# Mutating a nanobody against a putative pre-16S rRNA nuclease

The target is a bacterial putative pre-16S rRNA nuclease: MRILGIDHGDKRVGLALSDPLGITAQPLATISAVEAMAKIKDVIIQYPEIALIVVGLPKNLRGEIGPQGEKVQQFMAELKTITDLKIISWDERFSTKAMERELIEAGLSREKRKSVIDKLAAAAILQNYLDSQRHAPKN

The binder starts as this nanobody, with both chains numbered sequentially: DVQLQASGGGSVQAGGSLRLSCVASQNVFNSRLGGWYRQVPGSQRERVALIVFGYIIYAGSVEGRFTISRDNAKNSIYLQMNNLKPEDSAVYYCRASSGGSYWGQGTQVTVSS

Structure prediction before any mutation:
């Protein structure tokens, strides 16, 4: 089965897709927010093995849902009108901040980091979810 | 502990090709970041190529000549280096970032004019 990851933004929506075994995430697309429901419907049709949708949920420093998180909850409600797939939210704070830190260590400029994060945020969120469902071997 | 082993370095004339390999003891390249860096004595280590969730970033000086790739089944990343130039001479290091930052031992690349 595959899992679809979504990073919702005001102007653009990032999509990521897991491999058939649900182990690794890959970026799939960045689409306009205006066209998001139509494009997501197309993706679900193209990949009928998708069994779950994971949507990144931003929270403030206190772990509370703010205005951006409320927009995500509205997006999730709209998404439920176009598919019967299970939809869950996933706290994005650890995945996107960890990715930015790695890009800083890799020496990317702020402008390049923003571009890379915009393209990869959905993959980072989905990978963090996938990792939480598995435990790495001790050795 | 994660161990990375880089290999494939050597000496080659300008215009030649080499392929570097980096094998990990654990599945760390299926994660967020794998990459190749290089260092000339007396200089800081510089980024050559990164692969991040399949998204690839090259240094401008190597774009079009070098290709990074990943084989998840072998826990490996590779660097195909074509049209090598003397300024590509350096010790090349591989890196993985998955819950920590892991570096391989270097492999020397020497390009003669």
């Amino acid at each position: 089965m595959r899992i679809l990851g979504i990073d919702h933004g005001d102007k653009r929506v990032g999509l990521a897709l897991s491999d058939p075994l649900g182990i690794t995430a890959q970026p799939l697309a960045t689409i306009s927010a205006v066209e998001a429901m139509a494009k997501i419907k197309d993706v679900i049709i193209q990949y009928p093995e998708i069994a779950l949708i994971v949507v990144g949920l931003p929270k403030n420093l206190r772990g509370e849902i703010g205005p951006q998180g409320e927009k995500v909850q509205q997006f999730m409600a709209e998404l439920k009108t176009i598919t019967d797939l299970k939809i869950i939210s996933w706290d994005e704070r650890f995945s996107t901040k960890a990715m930015e830190r790695e890009l800083i260590e890799a020496g990317l400029s702020r402008e390049k980091r923003k571009s890379v994060i915009d393209k990869l945020a959905a993959a980072a969120i989905l990978q963090n979810y996938l990792d939480s469902q598995r435990h790495a071997p001790k050795n | 502990d994660v161990q990375l082993q880089a290999s494939g370095g050597g000496s080659v004339q300008a215009g030649g090709s080499l392929r570097l390999s980096c094998v990990a003891s654990q599945n760390v390249f299926n994660s967020r970041l794998g990459g190749w860096y290089r260092q000339v004595p007396g200089s800081q280590r510089e980024r050559v190529a990164l692969i991040v969730f399949g998204y690839i970033i090259y240094a401008g000086s190597v774009e079009g000549r070098f290709t990074i790739s990943r084989d998840n089944a072998k826990n490996s990343i590779y660097l195909q280096m074509n049209n090598l130039k003397p300024e590509d001479s350096a010790v090349y290091y591989c890196r993985a970032s998955s819950g920590g930052s892991y570096w391989g031992q270097g492999t020397q690349v020497t390009v003669s004019s």

All structures and changes in binding described here are computational predictions, not measurements.

1. What happens when R32A in CDR1 joins F53I and G54Q in CDR2? The binder's Phe53 rests against target helix residues Met99, Ala123, Ala124 and Gln127, while its Arg32 and Gly54 have no consistent partner. Predicted affinity falls relative to the starting design, which remains the template, meaning the best design so far. The mutant has no reliable pose, and the mutations cannot be judged separately.

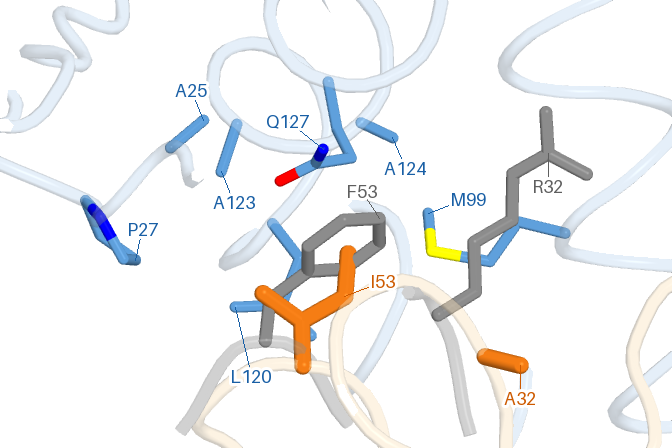
F53I and R32A near target Met99, Ala123, Ala124 and Gln127, with old side chains gray, new ones orange and target residues blue. Here and below, any dashes link polar atoms that lie close in one sampled model; the text follows the consensus of the predictions, so the two can differ.

2. How does L33H in CDR1 affect binding? The binder's Leu33 lies against Glu102 on a target helix. The modelled interaction gets weaker. No dependable pose emerges, but a flat, polar ring may fit poorly where leucine offers a greasy surface to the glutamate's carbon chain.

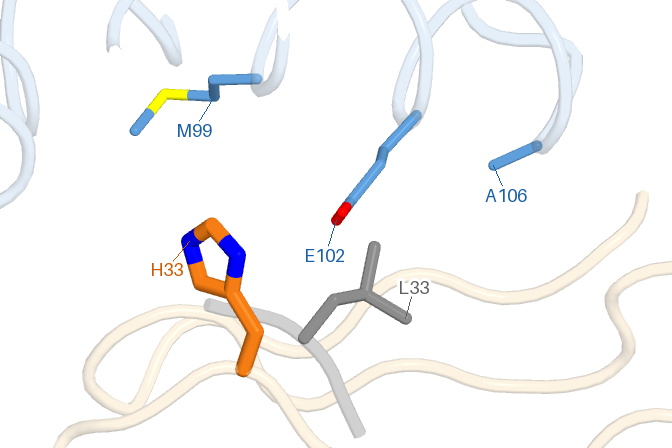
L33H beside target Met99, Glu102 and Ala106.

3. What does F53I do alone? It replaces the binder's aromatic ring over target Met99, Ala123, Ala124 and Gln127. Predicted affinity falls, and the binder's placement becomes uncertain. Isoleucine is still hydrophobic, so shape is the likelier problem: it branches right beside the backbone and may not reach into the patch.

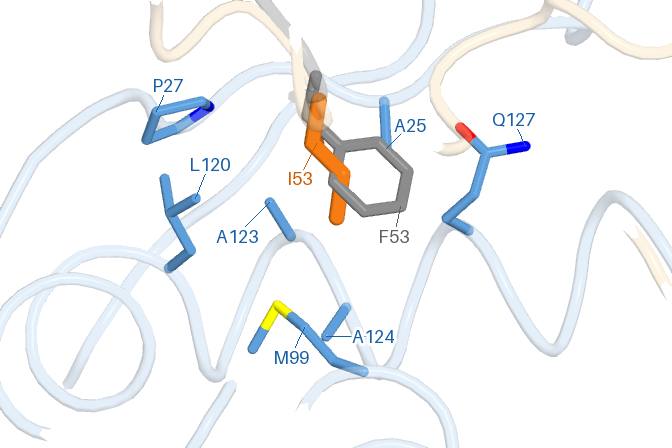
F53I among target Met99, Leu120, Ala123, Ala124 and Gln127.

4. What comes of S97R in CDR3? The binder's Ser97 touches target Glu102 and hydrogen-bonds to it. The result is a weaker modelled interaction, with no trustworthy pose. Arginine could in principle pair with target Glu102 or Glu105, but a complementary charge is apparently not enough at this position.

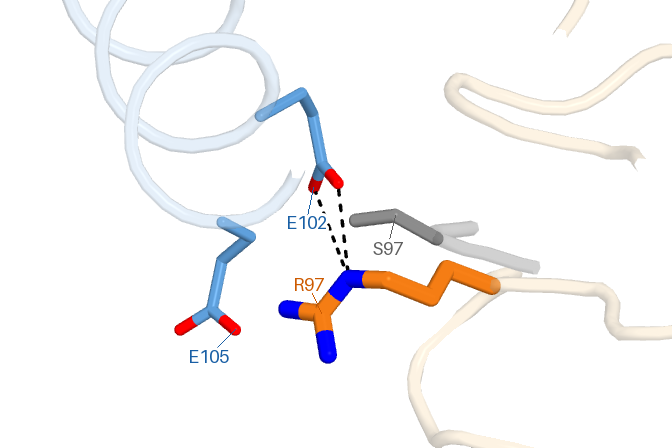
S97R near target Glu102 and Glu105.

5. How does S97W compare? The same binder serine, hydrogen-bonded to target Glu102, gives way to a large aromatic ring. Predicted affinity rises, and this mutant becomes the template. Trp97 lies over target Glu102 and Ala106 and hydrogen-bonds to Glu105. The binder's Leu33 also reaches target Leu103, its Leu50 reaches Leu108, and its Arg95 bonds to the Glu105 backbone, although its Tyr55 loses a hydrogen bond to Lys119. The indole probably suits this helix by combining a broad face with a hydrogen-bond donor.

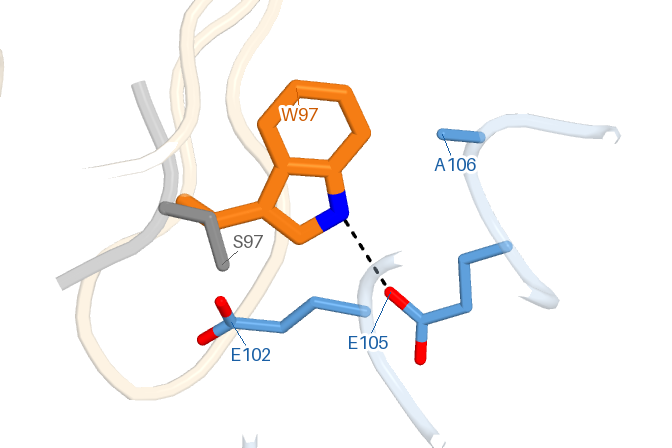
S97W against target Glu102, Glu105 and Ala106.

6. What follows from S31G in CDR1 with W97S and S101T in CDR3? In the template, Ser31 hydrogen-bonds to the backbone of target strand residue Ala25, Trp97 engages Glu102, Glu105 and Ala106, and Ser101 grazes Glu105. The modelled interaction weakens. Gly31 only brushes the target, Ser97 keeps just Glu102, and the binder's Leu33 leaves Leu103. Thr101 does hydrogen-bond to target Glu105, but that seems too little to offset the combined losses.

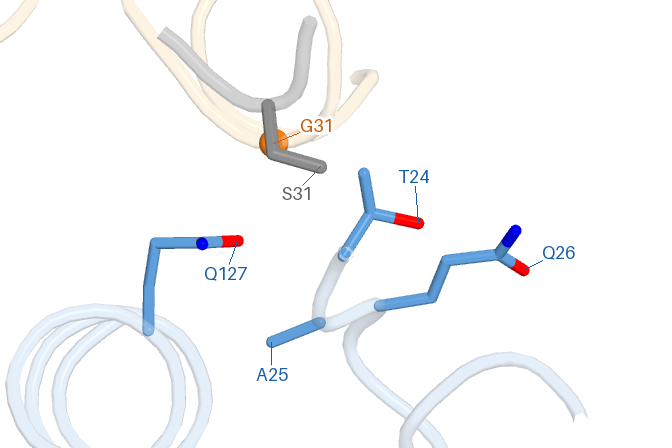
S31G near target Thr24, Ala25 and Gln127.

7. Where do L50S and Y55R in CDR2, together with W97V, lead? The binder's Leu50 contacts target Ala106 and Leu108, its Tyr55 lies along Val116, Lys119 and Leu120, and its Trp97 covers the helix around Glu102. Predicted affinity falls steeply, and the complex cannot be placed with confidence. Every mutation removes nonpolar surface, and Arg55 might be repelled by target Lys119, but their shares are unknown.

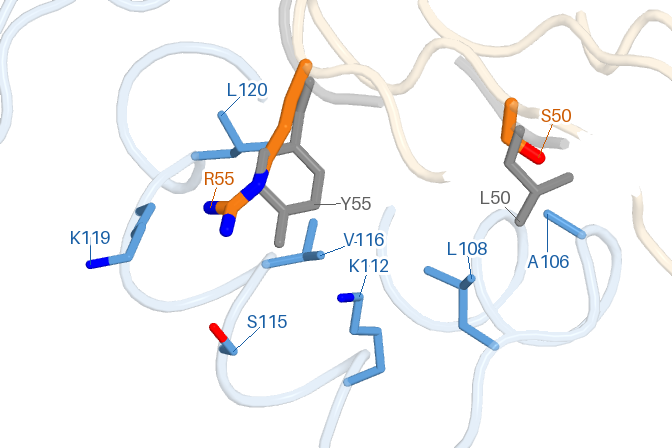
Y55R and L50S near target Ala106, Leu108, Val116, Lys119 and Leu120.

8. What is the effect of R32F? In the current template, the binder's Arg32 forms a salt bridge with Asp131 on a target helix. The modelled interaction gets much weaker, leaving no credible pose. Phenylalanine offers bulk without charge, so losing the ion pair is a plausible cause.

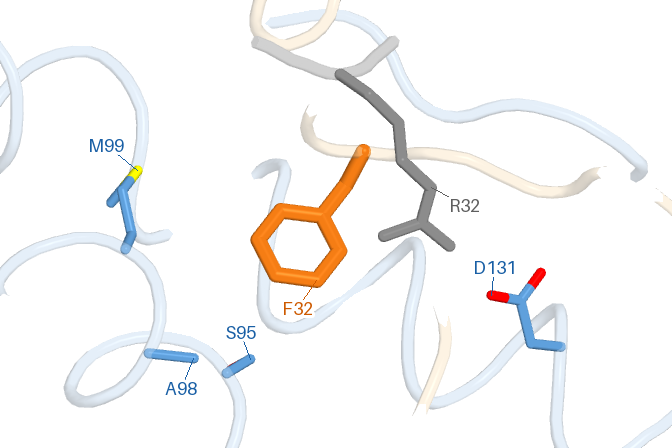
R32F with target Ser95, Met99 and Asp131.

9. What does W97H make of the CDR3 contact? The binder's Trp97 spans target Glu102 and Ala106 and donates a hydrogen bond to Glu105. Predicted affinity drops sharply. His97 touches and hydrogen-bonds to Glu102 alone. The binder also loses the contacts of Leu33 with target Leu103 and Leu50 with Leu108, plus a hydrogen bond from framework Tyr37 to the Ala106 backbone. The smaller ring is probably too short to seat the binder along this helix.

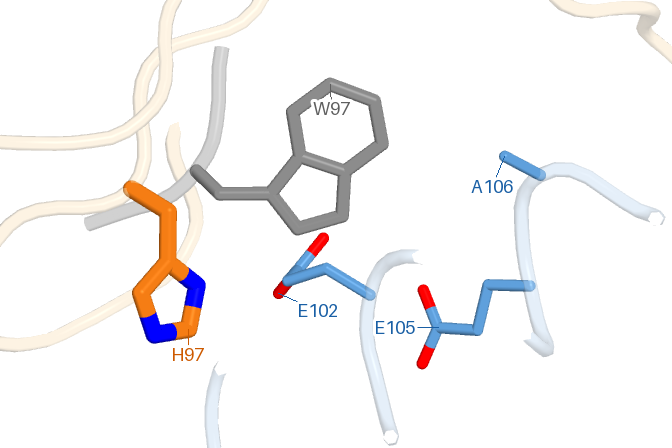
W97H beside target Glu102, Glu105 and Ala106.

10. How do L33H, F53T and W97Q act together? The binder's Leu33 meets target Glu102 and Leu103, its Phe53 sits among Pro27, Leu120, Ala123, Ala124 and Gln127, and its Trp97 covers Glu102 and Ala106. A far weaker modelled interaction results, with the pose unresolved. Each CDR trades a hydrophobic side chain for a polar one, which probably strips away too much packing.

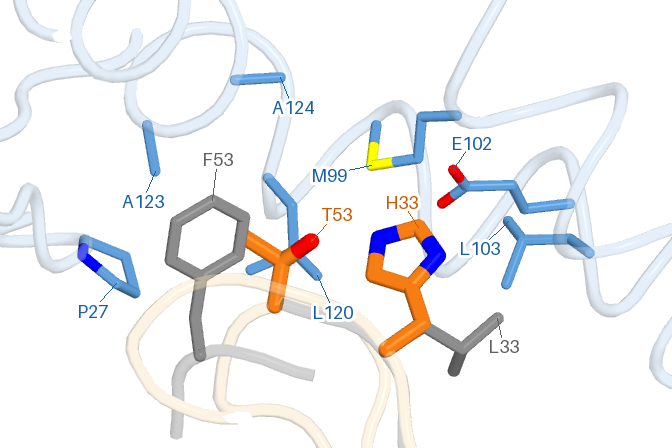
F53T and L33H, laid onto the template's pose, near target Glu102, Leu103, Leu120 and Ala123.

11. What changes with L33N? The binder's Leu33, against target Glu102 and Leu103, becomes a polar residue of similar size. Predicted affinity falls. Asn33 hydrogen-bonds to Glu102 but no longer reaches Leu103. Elsewhere the binder's Asn30 touches target Ile23 and its Tyr55 bonds to Lys119 again, while its Leu50 leaves Leu108, Phe53 leaves Ala123, and Trp97 loses its bond to Glu105. Together with L33H, this suggests that position 33 needs nonpolar packing.

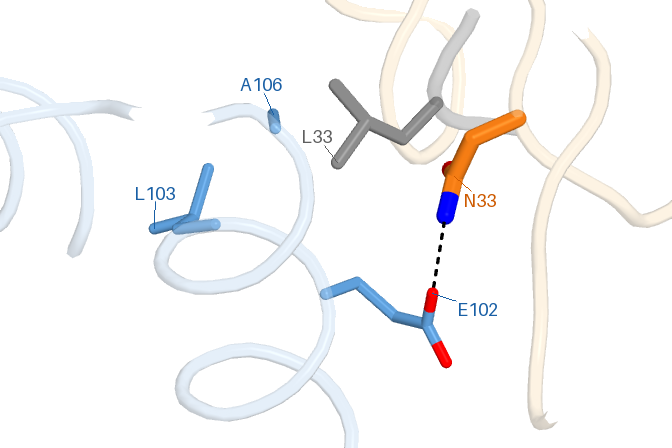
L33N next to target Glu102, Leu103 and Ala106.

12. How does a mutant with R32H, L50W and W97Q fare? The binder's Arg32 pairs with target Asp131, its Leu50 touches Ala106 and Leu108, and its Trp97 bonds to Glu105. The modelled interaction is greatly weakened, and no pose is well supported. Lost charge at 32, crowding at 50 and lost ring surface at 97 could each contribute.

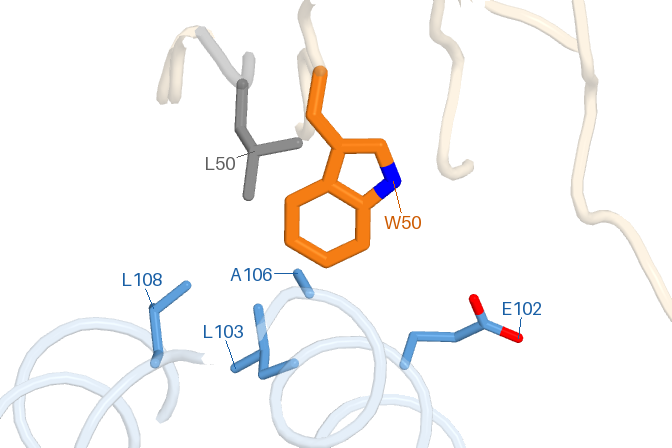
L50W near target Leu103, Ala106 and Leu108.

13. What about L33Q, L50F and G54D? The binder's Leu33 and Leu50 between them cover target Glu102, Leu103, Ala106 and Leu108, while its Gly54 skims target Gln26. Predicted affinity falls a long way. With no reliable pose, contacts cannot explain the result, though a polar residue at 33 echoes L33N and aspartate may restrict a backbone that glycine leaves flexible.

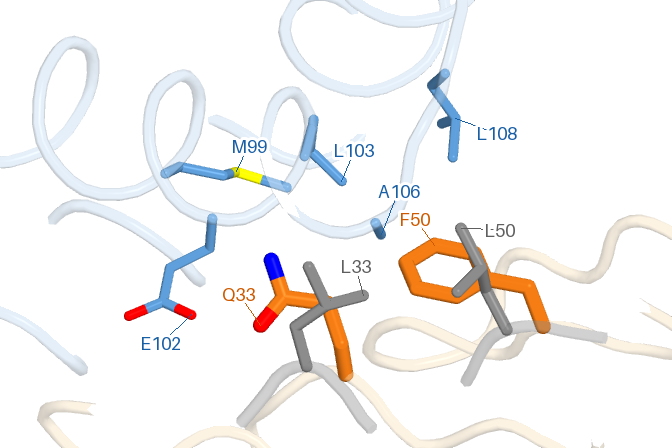
L50F and L33Q near target Glu102, Leu103, Ala106 and Leu108.

14. What does R32N bring? The binder's arginine, salt-bridged to target Asp131, becomes a short, neutral amide. The modelled interaction gets far weaker, and the binder has no settled position. As with R32F the charge is gone, and polarity alone does not appear to replace it.

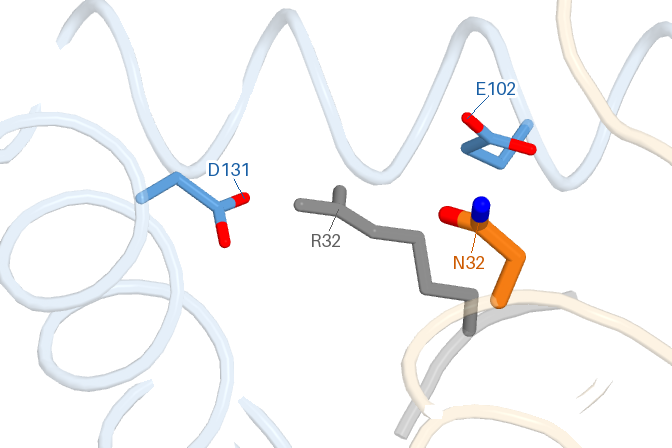
R32N with target Glu102 and Asp131.

15. What results from V52L and F53L in CDR2 with S98A in CDR3? The binder's Val52 touches target Leu120, its Phe53 covers Pro27, Leu120, Ala123, Ala124 and Gln127, and its Ser98 has no regular partner. The modelled interaction gets stronger, making this the template. Leu52 adds target Met99, Leu53 keeps the patch except Pro27, and Ala98 still has no steady contact. The binder's Arg32 now touches and salt-bridges target Glu102, to which the Leu33 backbone also bonds, while its Leu50 leaves Leu108. The leucines may fit the helices better, but this mutant cannot apportion credit.

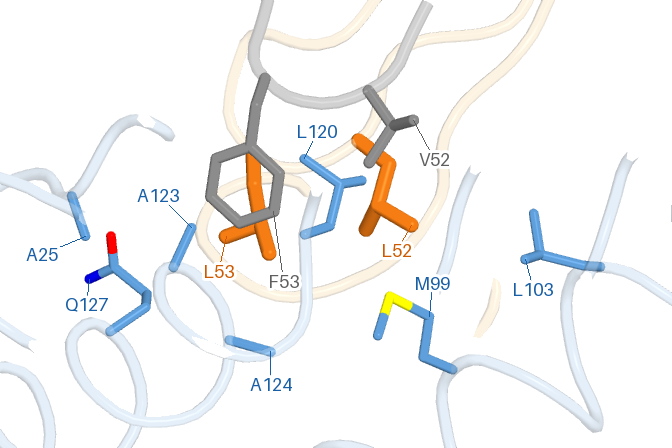
F53L and V52L among target Met99, Leu120, Ala123, Ala124 and Gln127.

16. How does N30Y in CDR1 play out? The binder's Asn30 touches target Gln127 and hydrogen-bonds to Asp131. Predicted affinity rises, and the mutation is carried into the template. Tyr30 keeps both interactions and adds target loop residue Thr24, while the binder's Arg32 loses its packing against Glu102 but retains the salt bridge. Tyrosine probably helps by adding surface while still offering a hydrogen-bond donor.

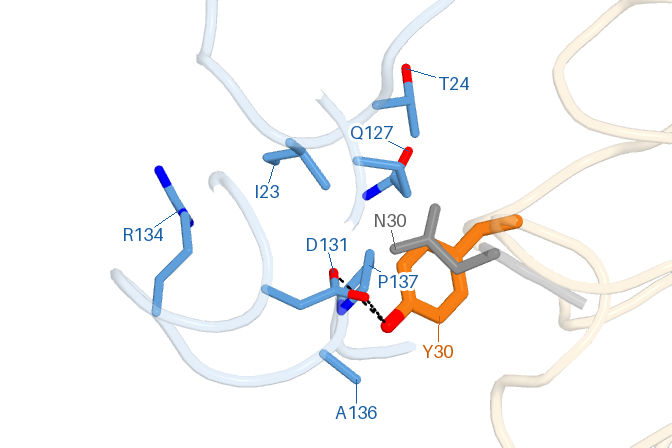
N30Y near target Thr24, Gln127 and Asp131.

17. What happens with L52V, a return to the starting residue? The binder's Leu52 sits against target Met99 and Leu120. The modelled interaction weakens, so leucine stays. Val52 only grazes those residues, and a new contact between the binder's Leu53 and Met99 does not compensate. This isolates position 52 and suggests that leucine's extra reach matters.

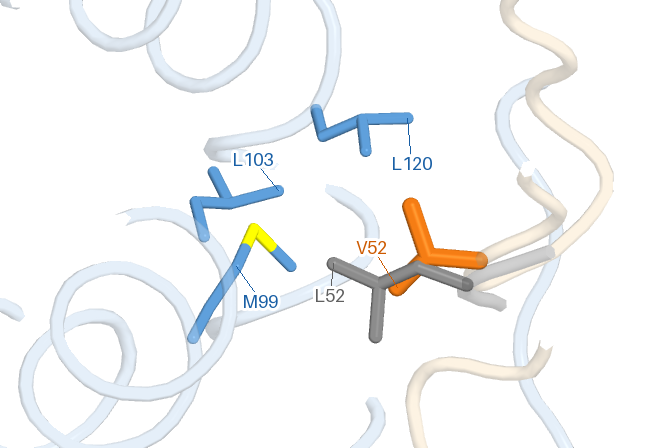
L52V near target Met99, Leu103 and Leu120.

18. What difference does R32M make? The binder's Arg32, now paired with target Glu102, becomes a long but uncharged residue. Predicted affinity falls substantially. The pose shifts and Met32 settles against target Ser95 and Ala124. The binder gains contacts with target Ile23, Leu103 and Ala106 through Tyr30, Leu52 and Arg47 respectively. However, its Leu33 loses Leu103 and the backbone bond to Glu102, and its Tyr37 loses the bond to Ala106. Length without charge seems unable to hold CDR1 in place.

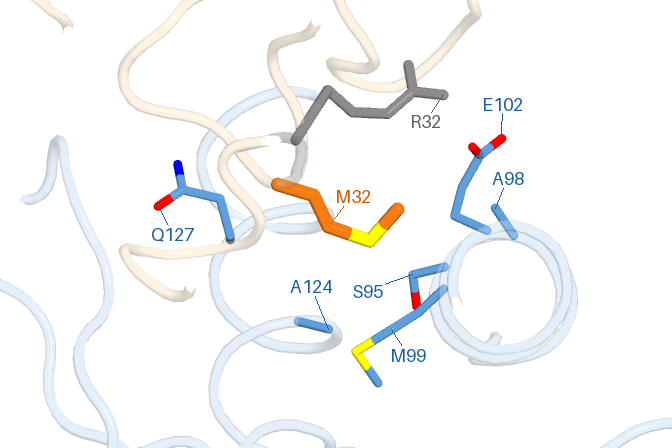
R32M among target Ser95, Met99, Glu102 and Ala124.

The best design is mutant 16, which carries N30Y, V52L, F53L, S97W and S98A. Its interface is confidently modelled, and its predicted affinity is far above that of the starting design.

Its sequence is: DVQLQASGGGSVQAGGSLRLSCVASQNVFYSRLGGWYRQVPGSQRERVALILLGYIIYAGSVEGRFTISRDNAKNSIYLQMNNLKPEDSAVYYCRAWAGGSYWGQGTQVTVSS

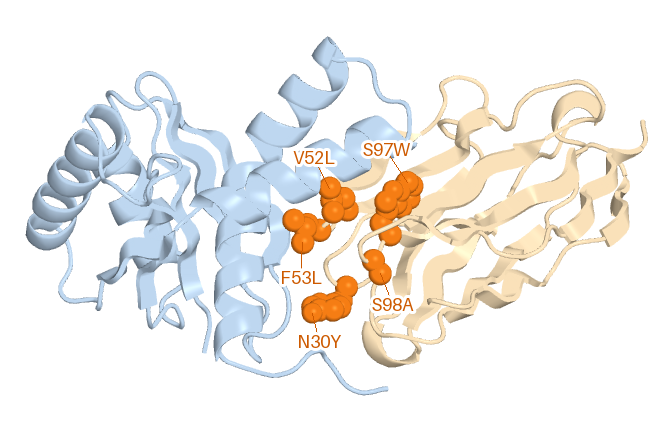
The final complex, with the target pale blue, the binder pale orange and side chains that differ from the start as orange spheres.

What does this target want from a binder? Along its helix bearing Glu102, Glu105 and Ala106, the predictions favor tryptophan at binder position 97 for broad packing and a hydrogen bond, leucine at 33 to reach Leu103, and arginine at 32 to pair with an acidic residue, here Glu102. On the patch formed by target Met99, Leu120, Ala123 and Ala124, they favor leucine over valine at binder position 52 and accept leucine or phenylalanine at 53. At 30, they favor a tyrosine that spans target Thr24 and Gln127 and bonds to Asp131.

The binder's Tyr55 lies along target Val116, Lys119 and Leu120, while its Tyr37, Arg47, Leu50 and Arg95 hold the stretch from Glu105 to Leu108. None of these was mutated alone, so their individual importance is less certain.

The predictions disfavor neutral residues at binder position 32, polar ones at 33, isoleucine at 53, and serine, histidine or arginine in place of tryptophan at 97. At 33 and 97, a side-chain hydrogen bond to target Glu102 appears to be a poor trade for nonpolar packing.